# A nanobody against a clostridial cupin

The target is a cupin type-2 domain-containing protein from Clostridia, or possibly one domain of it.

Target sequence: MGIKILHVDRDYVRIPLVPGGDARAVVWPGMGGKNASLHYVVMKPGQENVPHVHKMSEDIIYVIQGQGVAVDLDQGTEHPFTKGSVIYVPPGIQHTVKATGTEDYIVVGTLAPADTEMYLKAGIKW

Starting nanobody, numbered sequentially like the target: DVQLQESGGGLVQAGGSLRLSCAASGSLLAMLVVGWWRQAPGKEREFVARIFADGSIDLADSVKGRFTISIDSAENTLALQMNRLKPEDTAVYYCFAYKGRFYWGQGTQVTVSS

A model of the two together, with the target as the first chain:
Amino acid sequence: MGIKILHVDRDYVRIPLVPGGDARAVVWPGMGGKNASLHYVVMKPGQENVPHVHKMSEDIIYVIQGQGVAVDLDQGTEHPFTKGSVIYVPPGIQHTVKATGTEDYIVVGTLAPADTEMYLKAGIKW
Amino acid sequence: DVQLQESGGGLVQAGGSLRLSCAASGSLLAMLVVGWWRQAPGKEREFVARIFADGSIDLADSVKGRFTISIDSAENTLALQMNRLKPEDTAVYYCFAYKGRFYWGQGTQVTVSS
């Protein structure tokens, strides 16, 4: 397998992480991404993703645009972020992310390793 | 804005049971997650049990098989049934709800004597 050039608007499967929003798996097990996955996520101001946890994966999120709050549901803490922030979520932390402000929240996030159960629970097969 | 009030705490011997209740001024079913936390003296606050909006239930490993969480939608109350209590369950127990922000109760003391 050689180098692949993918595009967030072309090469993805949609995952149900954001009610009413847009979450795209671009690098994921279905295309051979086993050691890491990459997701492109857009949320409108006021949207919040589904509370979730990755038991074995680090979740690393780079904020391209917008602002918001990462919520730790285990500790009951809130962590604001802005454009250029990197959100690091250790394995096993139940969390959610809420978009705030007036701009669309746009991020790229990676899970290391890829969380295969997330796709299976969403009914996505490959 | 949601206000939460716990009741049912107290002193109980090891092996005993207690039932905590949390009355809410706003709909618990409208929340993304509702549940119970506890904090023992000198320790960090830890999650005990919670119910997500989709009805799924999550219990801390330390209480699985002993504690049960439920919502009474008619009374709009959240309950925690605690069985086979151990001295290490001694803590202040807090009701919580989350949607966009956290809402906390004032806490109720549970003391388990050996």
């Amino acid at each position: 397998m050689g180098i692949k050039i993918l595009h967030v608007d072309r090469d993805y499967v949609r995952i149900p992480l954001v009610p009413g929003g847009d979450a795209r798996a671009v690098v994921w097990p279905g295309m051979g991404g086993k050691n890491a996955s990459l997701h492109y996520v857009v949320m409108k101001p006021g949207q919040e993703n589904v509370p979730h946890v990755h038991k074995m994966s680090e979740d690393i999120i780079y904020v391209i645009q917008g602002q918001g709050v990462a919520v730790d549901l285990d500790q009951g803490t809130e962590h604001p972020f802005t454009k250029g922030s990197v959100i690091y979520v250790p394995p096993g932390i139940q969390h959610t992310v809420k978009a705030t402000g007036t701009e669309d929240y746009i991020v790229v996030g990676t899970l290391a390793p890829a969380d295969t159960e997330m796709y299976l629970k969403a009914g996505i097969k490959w | 804005d949601v206000q939460l009030q716990e009741s049912g705490g107290g002193l109980v011997q090891a092996g005993g049971s207690l039932r905590l209740s949390c009355a809410a001024s706003g709909s618990l079913l409208a929340m993304l997650v509702v549940g119970w936390w506890r904090q023992a003296p000198g320790k960090e606050r830890e999650f005990v049990a919670r119910i997500f909006a989709d009805g799924s239930i999550d219990l801390a490993d330390s209480v699985k098989g002993r504690f049960t969480i439920s919502i009474d939608s008619a009374e709009n109350t959240l309950a925690l049934q605690m069985n086979r209590l151990k001295p290490e369950d001694t803590a202040v127990y807090y009701c919580f709800a989350y949607k966009g922000r956290f809402y906390w109760g004032q806490g109720t003391q549970v003391t388990v004597s050996s």

All structures and binding effects described here are computed, and none is measured in an experiment.

## CDR2 and CDR3

Round 1 mutates the binder's Arg50 to His in CDR2 and Phe102 to Met in CDR3, and the pair is computed to be favorable. Arg50 forms a salt bridge with the target's Asp74 and a hydrogen bond to the backbone of Leu73. The shorter histidine instead rests against Leu73 and hydrogen-bonds to Gln94. Phe102 covers the target's Val71, Leu73, Gly76 and Glu78, of which methionine keeps only Gly76. Elsewhere, the binder's Val33 reaches the target's Pro51, and framework Phe47 reaches Gln94. Neither mutation can take the credit on this evidence alone, and both enter the reference, the best design so far.

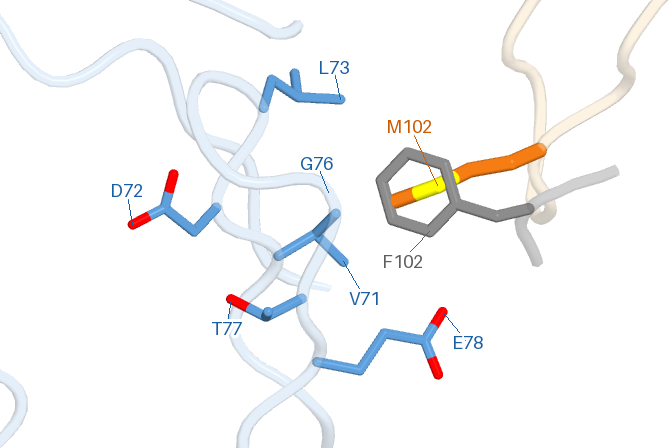
Phe102 to Met near the target's Val71, Leu73, Gly76 and Glu78, with the old side chain gray, the new one orange and target residues blue. Here and below, any dashes link polar atoms that lie close in one sampled model; the discussion ignores those that don't recur across predictions.

Round 2 combines Gly100 to Ser with Met102 to Phe in the binder's CDR3, and is computed to be strongly unfavorable. In the reference, the Gly100 backbone hydrogen-bonds to the target's Glu48 and Lys98, while Met102 touches Gly76. The variant has no reliable binding arrangement. Since the starting design accommodates Phe102, serine is the likelier cause, though it is not tested alone.

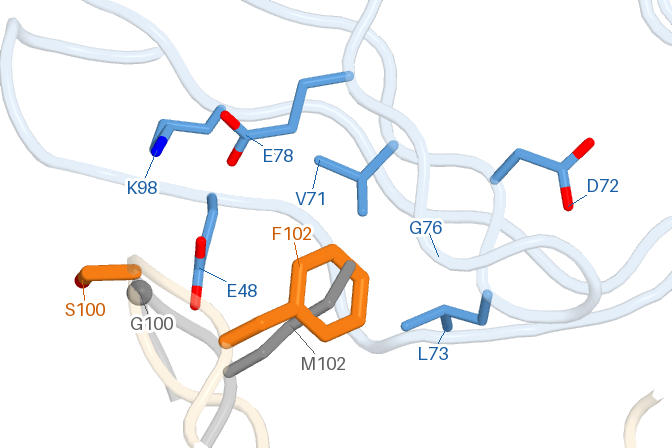
Gly100 to Ser and Met102 to Phe, with the target's Glu48, Leu73, Gly76 and Lys98.

In round 3, mutating the binder's Phe52 to Tyr in CDR2 is computed to be highly unfavorable. The phenylalanine ring lies against the target's Pro51 and Gln94, and with tyrosine the complex cannot be placed with confidence. The only addition is a hydroxyl, which suggests a site sensitive to the ring's exact size or polarity.

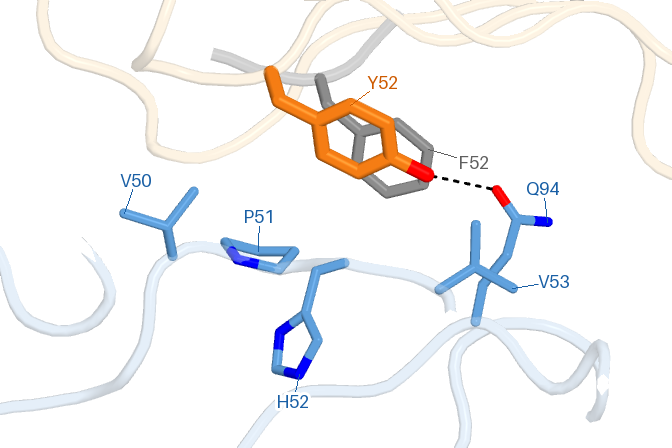
Phe52 to Tyr beside the target's Pro51, His52, Val53 and Gln94.

## CDR1 and CDR2, around the target's Pro51

Round 4 takes the binder's Leu32 to Asp in CDR1, a mutation computed to be favorable. Leucine touches the target's Glu48 and Pro51. Aspartate keeps the Pro51 contact but puts a negative charge near Glu48, which would ordinarily be repulsive, and the binder's Gly100 loses its hydrogen bond to that glutamate. Meanwhile, the binder's His50 settles against the target's Gln94, and Phe52 reaches the target's His52. This tighter CDR2 fit may contribute, but the local contacts do not explain the gain. Asp32 joins the reference.

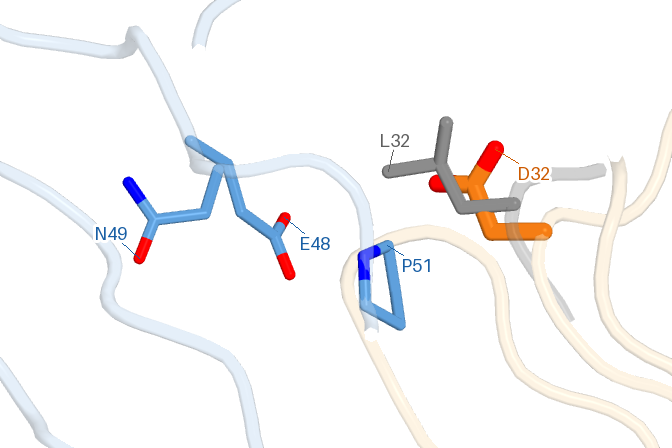
Leu32 to Asp next to the target's Glu48, Asn49 and Pro51.

Round 5 pairs the binder's Asp54 to Ile in CDR2 with Phe96 to Leu in CDR3. The effect is computed to be strongly unfavorable. Asp54 makes a salt bridge with the target's helical Lys121, whereas Phe96 only grazes Leu73. No dependable complex emerges for the variant. Isoleucine cannot pair with a lysine's charge, but the smaller residue at 96 may share the blame.

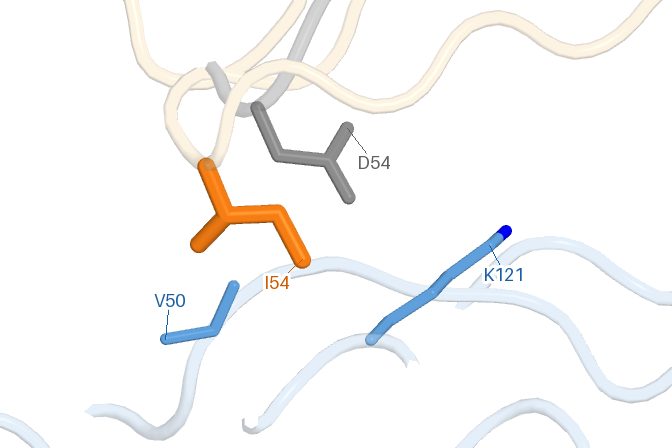
Asp54 to Ile near the target's Val50 and Lys121.

In round 6, the binder's Phe52 to Val and Asp58 to Glu, both in CDR2, are together computed to be very unfavorable. Phe52 spans the target's Pro51, His52 and Gln94, and Asp58 touches Gln94 while forming a salt bridge with Lys55. The variant's placement is uncertain. Glutamate preserves the charge, so the lost ring is the more natural suspect, although the two effects cannot be separated.

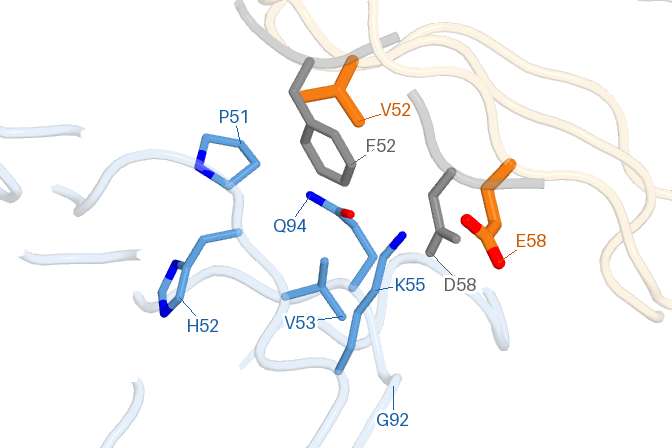
Phe52 to Val and Asp58 to Glu, with the target's Pro51, His52, Lys55 and Gln94.

Round 7 mutates the binder's His50 to Tyr and Phe52 to Gln, which is also computed to be highly unfavorable. Both original rings meet the target's Gln94, His50 with a hydrogen bond, and the variant yields no trustworthy arrangement. A bulkier ring at 50, a flexible polar chain at 52, or both could spoil that shared fit.

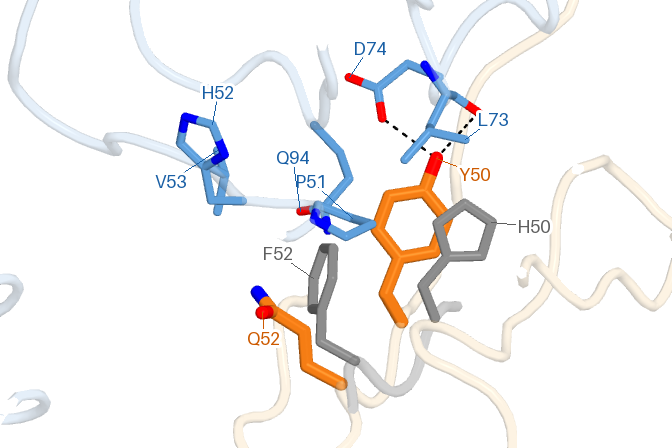
His50 to Tyr and Phe52 to Gln, with the target's Pro51, His52, Leu73 and Gln94.

For round 8, the binder's Phe52 to Gly is computed to be strongly unfavorable. Glycine leaves no side chain to cover the target's Pro51, His52 and Gln94, and the complex is no longer well defined. Aromatic rings stack well against proline, so this probably removes an anchor, and it may loosen the loop too.

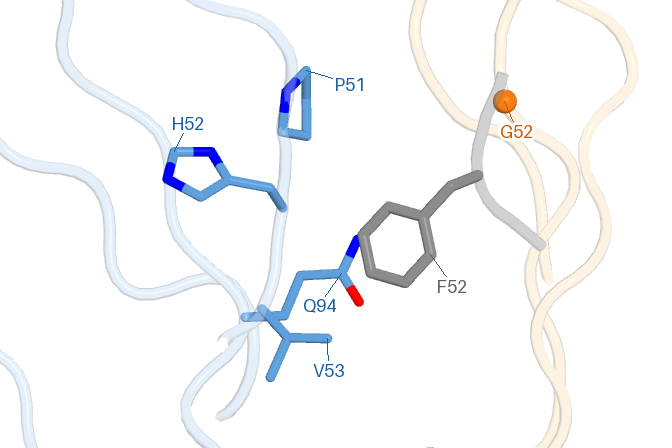
Phe52 to Gly opposite the target's Pro51, His52, Val53 and Gln94.

## CDR3 and CDR1, toward the target's Glu48

Round 9 changes the binder's Gly100 to Gln and is computed to be unfavorable. The backbone hydrogen bond to the target's Lys98 survives, but the new side chain finds no steady partner. The binder's Asp32 also ceases to sit near the target's Glu48, with no net benefit. Glycine allows backbone angles that other residues resist, which may matter in this part of CDR3.

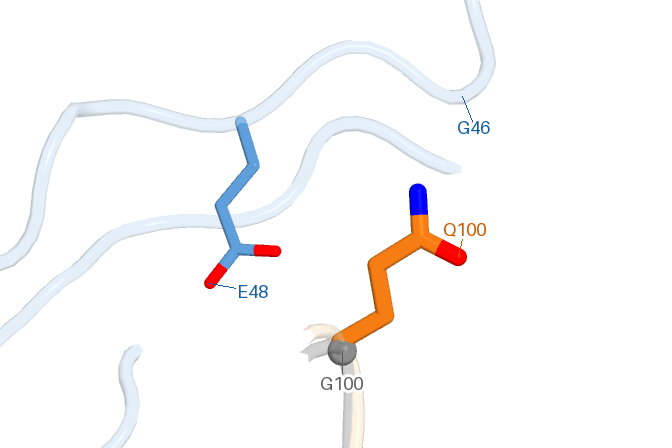
Gly100 to Gln near the target's Gly46 and Glu48.

In round 10, the binder's Ala30 to Ser in CDR1 is computed to be roughly neutral. Neither residue makes lasting contact with the target, so the hydroxyl presumably has little to gain or disturb. The charge on the binder's Asp32 is again no longer close to the target's Glu48. The reference keeps Ala30.

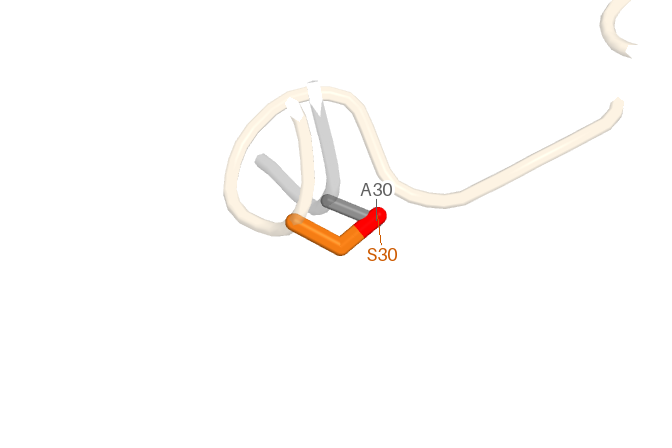
Ala30 to Ser, with no target residue near enough to be drawn.

## The CDR2 loop

Round 11 mutates the binder's Asp54 to Ala, and the result is computed to be highly unfavorable. Alanine cannot make the salt bridge to the target's Lys121, and the nanobody has no convincing position on the target. With Phe96 untouched, this shows that losing Asp54 is enough for a large predicted penalty. Its charge is the likely reason, though aspartate may also help shape the turn.

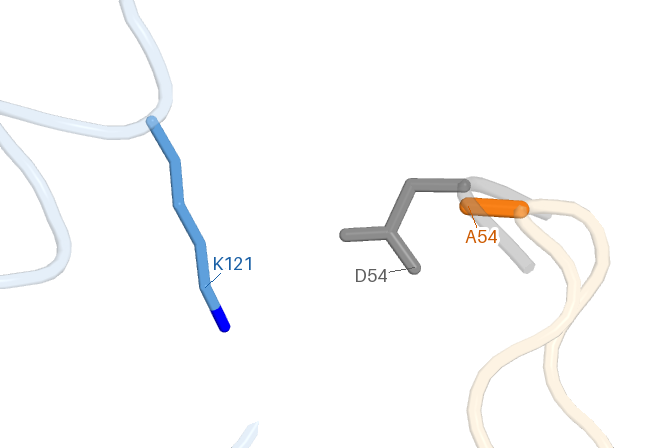
Asp54 to Ala facing the target's Lys121.

Round 12, the binder's Phe52 to Asp, is computed to be very unfavorable. A small charged group replaces the ring lying over the target's Pro51, His52 and Gln94, and no reliable complex is predicted. Together with tyrosine and glycine, this suggests that the site needs a ring of just phenylalanine's size and nonpolar character.

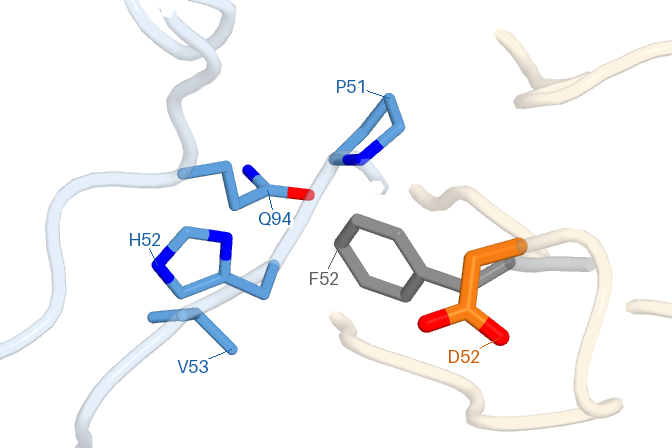
Phe52 to Asp, overlaid on the earlier design's pose, with the target's Pro51, His52, Val53 and Gln94.

In round 13, the binder's Ser56 to Phe is computed to be strongly unfavorable. Serine only brushes the target's Lys121, whereas phenylalanine lies against Val53 and Lys55. These added contacts do not account for the penalty. A bulky ring might disturb the CDR2 turn, and extra contact alone is evidently a poor guide.

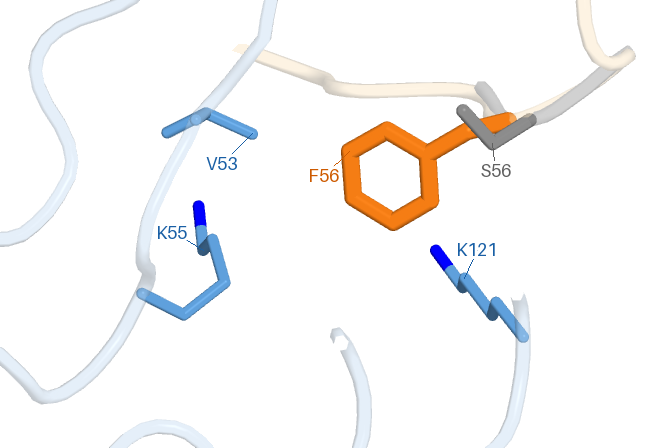
Ser56 to Phe among the target's Val53, Lys55 and Lys121.

## Central contacts of CDR3 and CDR2

Round 14 mutates the binder's Tyr98 to Phe in CDR3, a step computed to be highly unfavorable. Tyrosine nestles among the target's Glu48, Pro51, Leu73 and Thr96 and hydrogen-bonds to Glu48. Without the hydroxyl, the binding arrangement becomes uncertain. Because the ring remains, the hydrogen bond is probably what holds this residue in register.

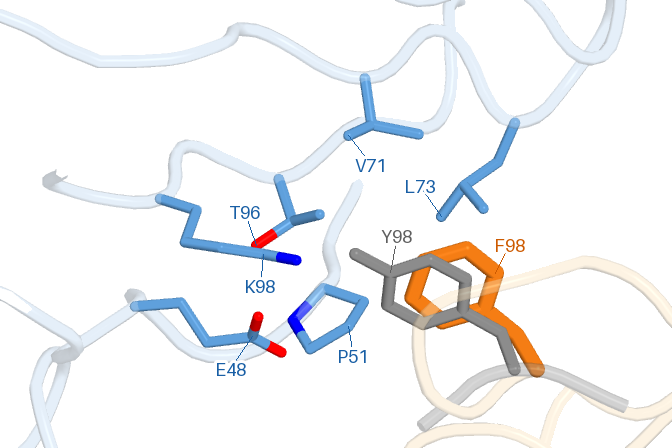
Tyr98 to Phe amid the target's Glu48, Pro51, Leu73 and Thr96.

Round 15 returns the binder's His50 to Arg, and this is computed to be strongly unfavorable. Arginine regains its salt bridge with the target's Asp74 and its bond to the Leu73 backbone, but lacks histidine's hydrogen bond to Gln94. The binder's Phe96 and Met102 gain contacts, while framework Trp37 loses the target's Leu73 and Gln75, and Phe47 loses Gln94. The longer side chain seems to shift the framework off its seat. This suggests that His50 contributes to the gain in round 1.

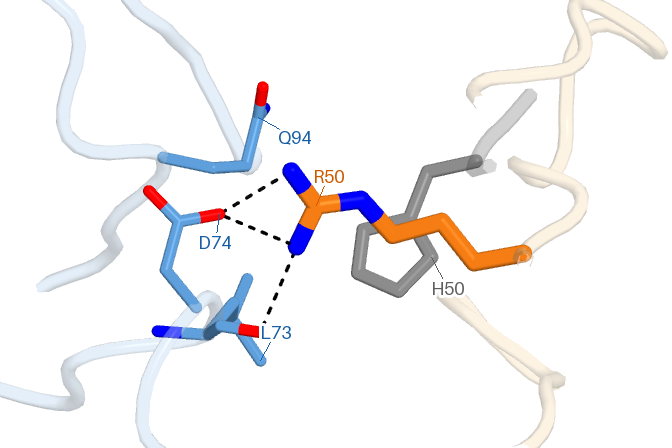
His50 to Arg beside the target's Leu73, Asp74 and Gln94.

In round 16, the binder's Tyr98 to Phe and Gly100 to Ala are jointly computed to be very unfavorable. In the reference, these residues hydrogen-bond to the target's Glu48 and Lys98, respectively, and the variant cannot be positioned reliably. Phe98 alone already carries a large penalty, so all we learn about alanine is that it offers no rescue.

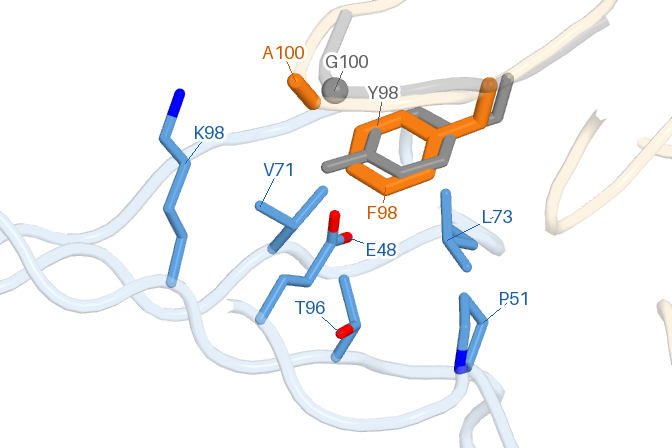
Tyr98 to Phe and Gly100 to Ala, with the target's Glu48, Leu73, Thr96 and Lys98.

## CDR2, between the target's Lys121 and Gln94

Round 17 takes the binder's Ser56 to Asp and is computed to be about neutral. Serine's glancing contact with the target's Lys121 becomes a salt bridge, and the binder's Asp32 is no longer near the target's Glu48. The binder's Asp54 already pairs with that lysine in the reference, so another acid may add little. Ser56 stays.

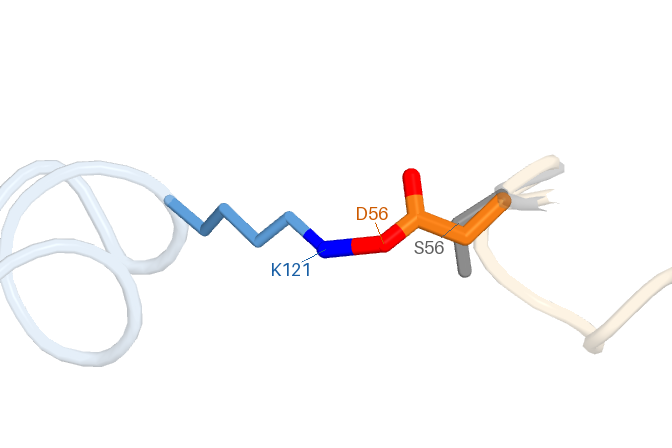
Ser56 to Asp next to the target's Lys121.

In round 18, mutating the binder's Asp58 to Tyr is computed to be favorable. The salt bridge to the target's Lys55 disappears, while the ring keeps the Gln94 contact and extends to Val53. Covering this partly nonpolar surface is plausibly worth more than a charge pair that competes with water. Phe56 also reaches the target's Val53, so the position supplying the ring appears to matter. Tyr58 is carried into the reference.

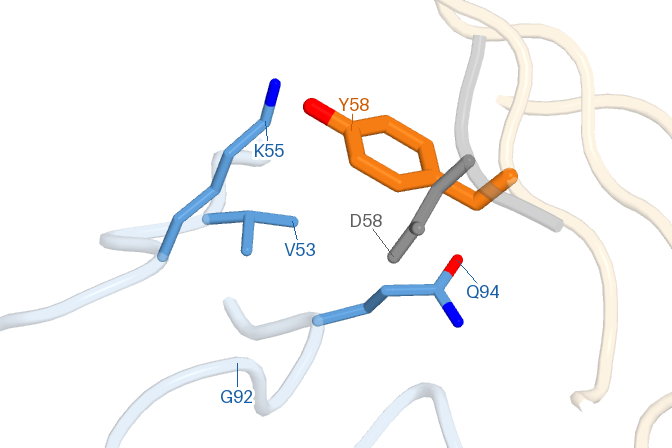
Asp58 to Tyr with the target's Val53, Lys55 and Gln94.

Round 19 tests the binder's His50 to Arg with Tyr58 present, and is computed to be highly unfavorable. This time arginine keeps a hydrogen bond to the target's Gln94 and adds the Asp74 salt bridge. The binder's Trp37 bonds to the Asp74 backbone but loses the target's Gln75, while Phe47 loses Gln94 and Phe52 loses His52. Since the Gln94 bond survives, disturbed neighbors explain both arginine results better than the loss of that bond does.

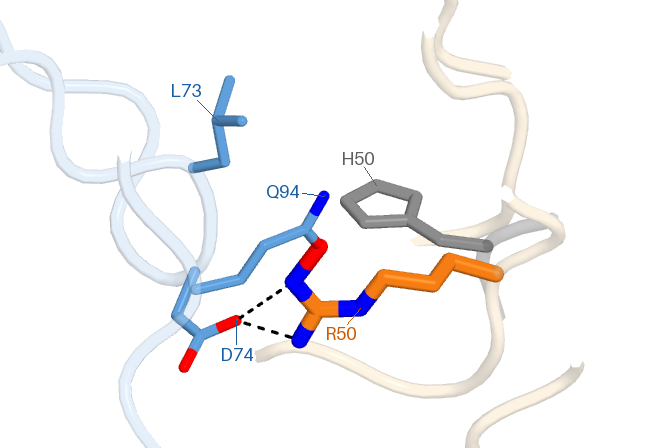
His50 to Arg near the target's Leu73, Asp74 and Gln94.

## The whole interface

The best design overall is the reference from round 18, carrying Leu32 to Asp, Arg50 to His, Asp58 to Tyr and Phe102 to Met. It is computed to be far more favorable than the starting nanobody, and its interface is predicted with confidence.

Final sequence: DVQLQESGGGLVQAGGSLRLSCAASGSLLAMDVVGWWRQAPGKEREFVAHIFADGSIYLADSVKGRFTISIDSAENTLALQMNRLKPEDTAVYYCFAYKGRMYWGQGTQVTVSS

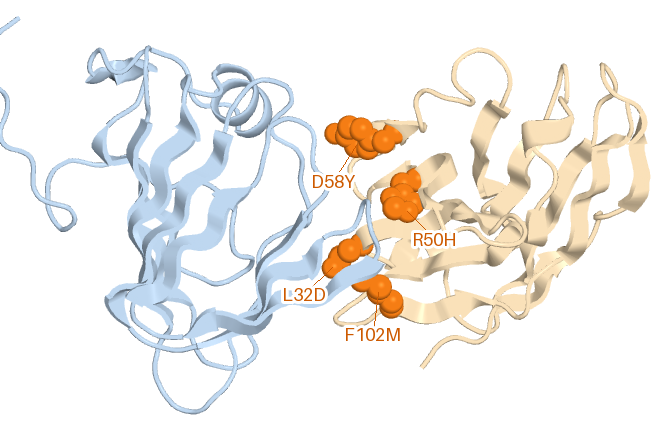
The final complex, with the target pale blue, the binder pale orange and the side chains that differ from the start as orange spheres.

The predictions favor a cluster of rings around the target's Pro51, His52, Val53 and Gln94. The binder supplies a compact histidine at 50, an unsubstituted phenylalanine at 52 and a tyrosine at 58, supported by Phe47. They also favor specific polar anchors: the Tyr98 hydroxyl for the target's Glu48, the Asp54 carboxylate for Lys121, and glycine at 100, whose backbone meets Lys98.

The binder's Trp37, never mutated here, lies along the target's Leu73 to Gly76 stretch, with Met102 alongside, although methionine's own contribution is not isolated. Beside the target's Pro51, the binder's Asp32 is preferred to leucine for reasons that remain unclear. Binder position 30 tolerates serine, and position 56 accepts a small polar or acidic residue.

The predictions argue against replacing the binder's Phe52, Asp54, Tyr98 or Gly100, placing a bulky ring at 56, or restoring arginine at 50. A new salt bridge is not in itself a predicted gain on this target, especially when it comes at the expense of the fit of the surrounding rings.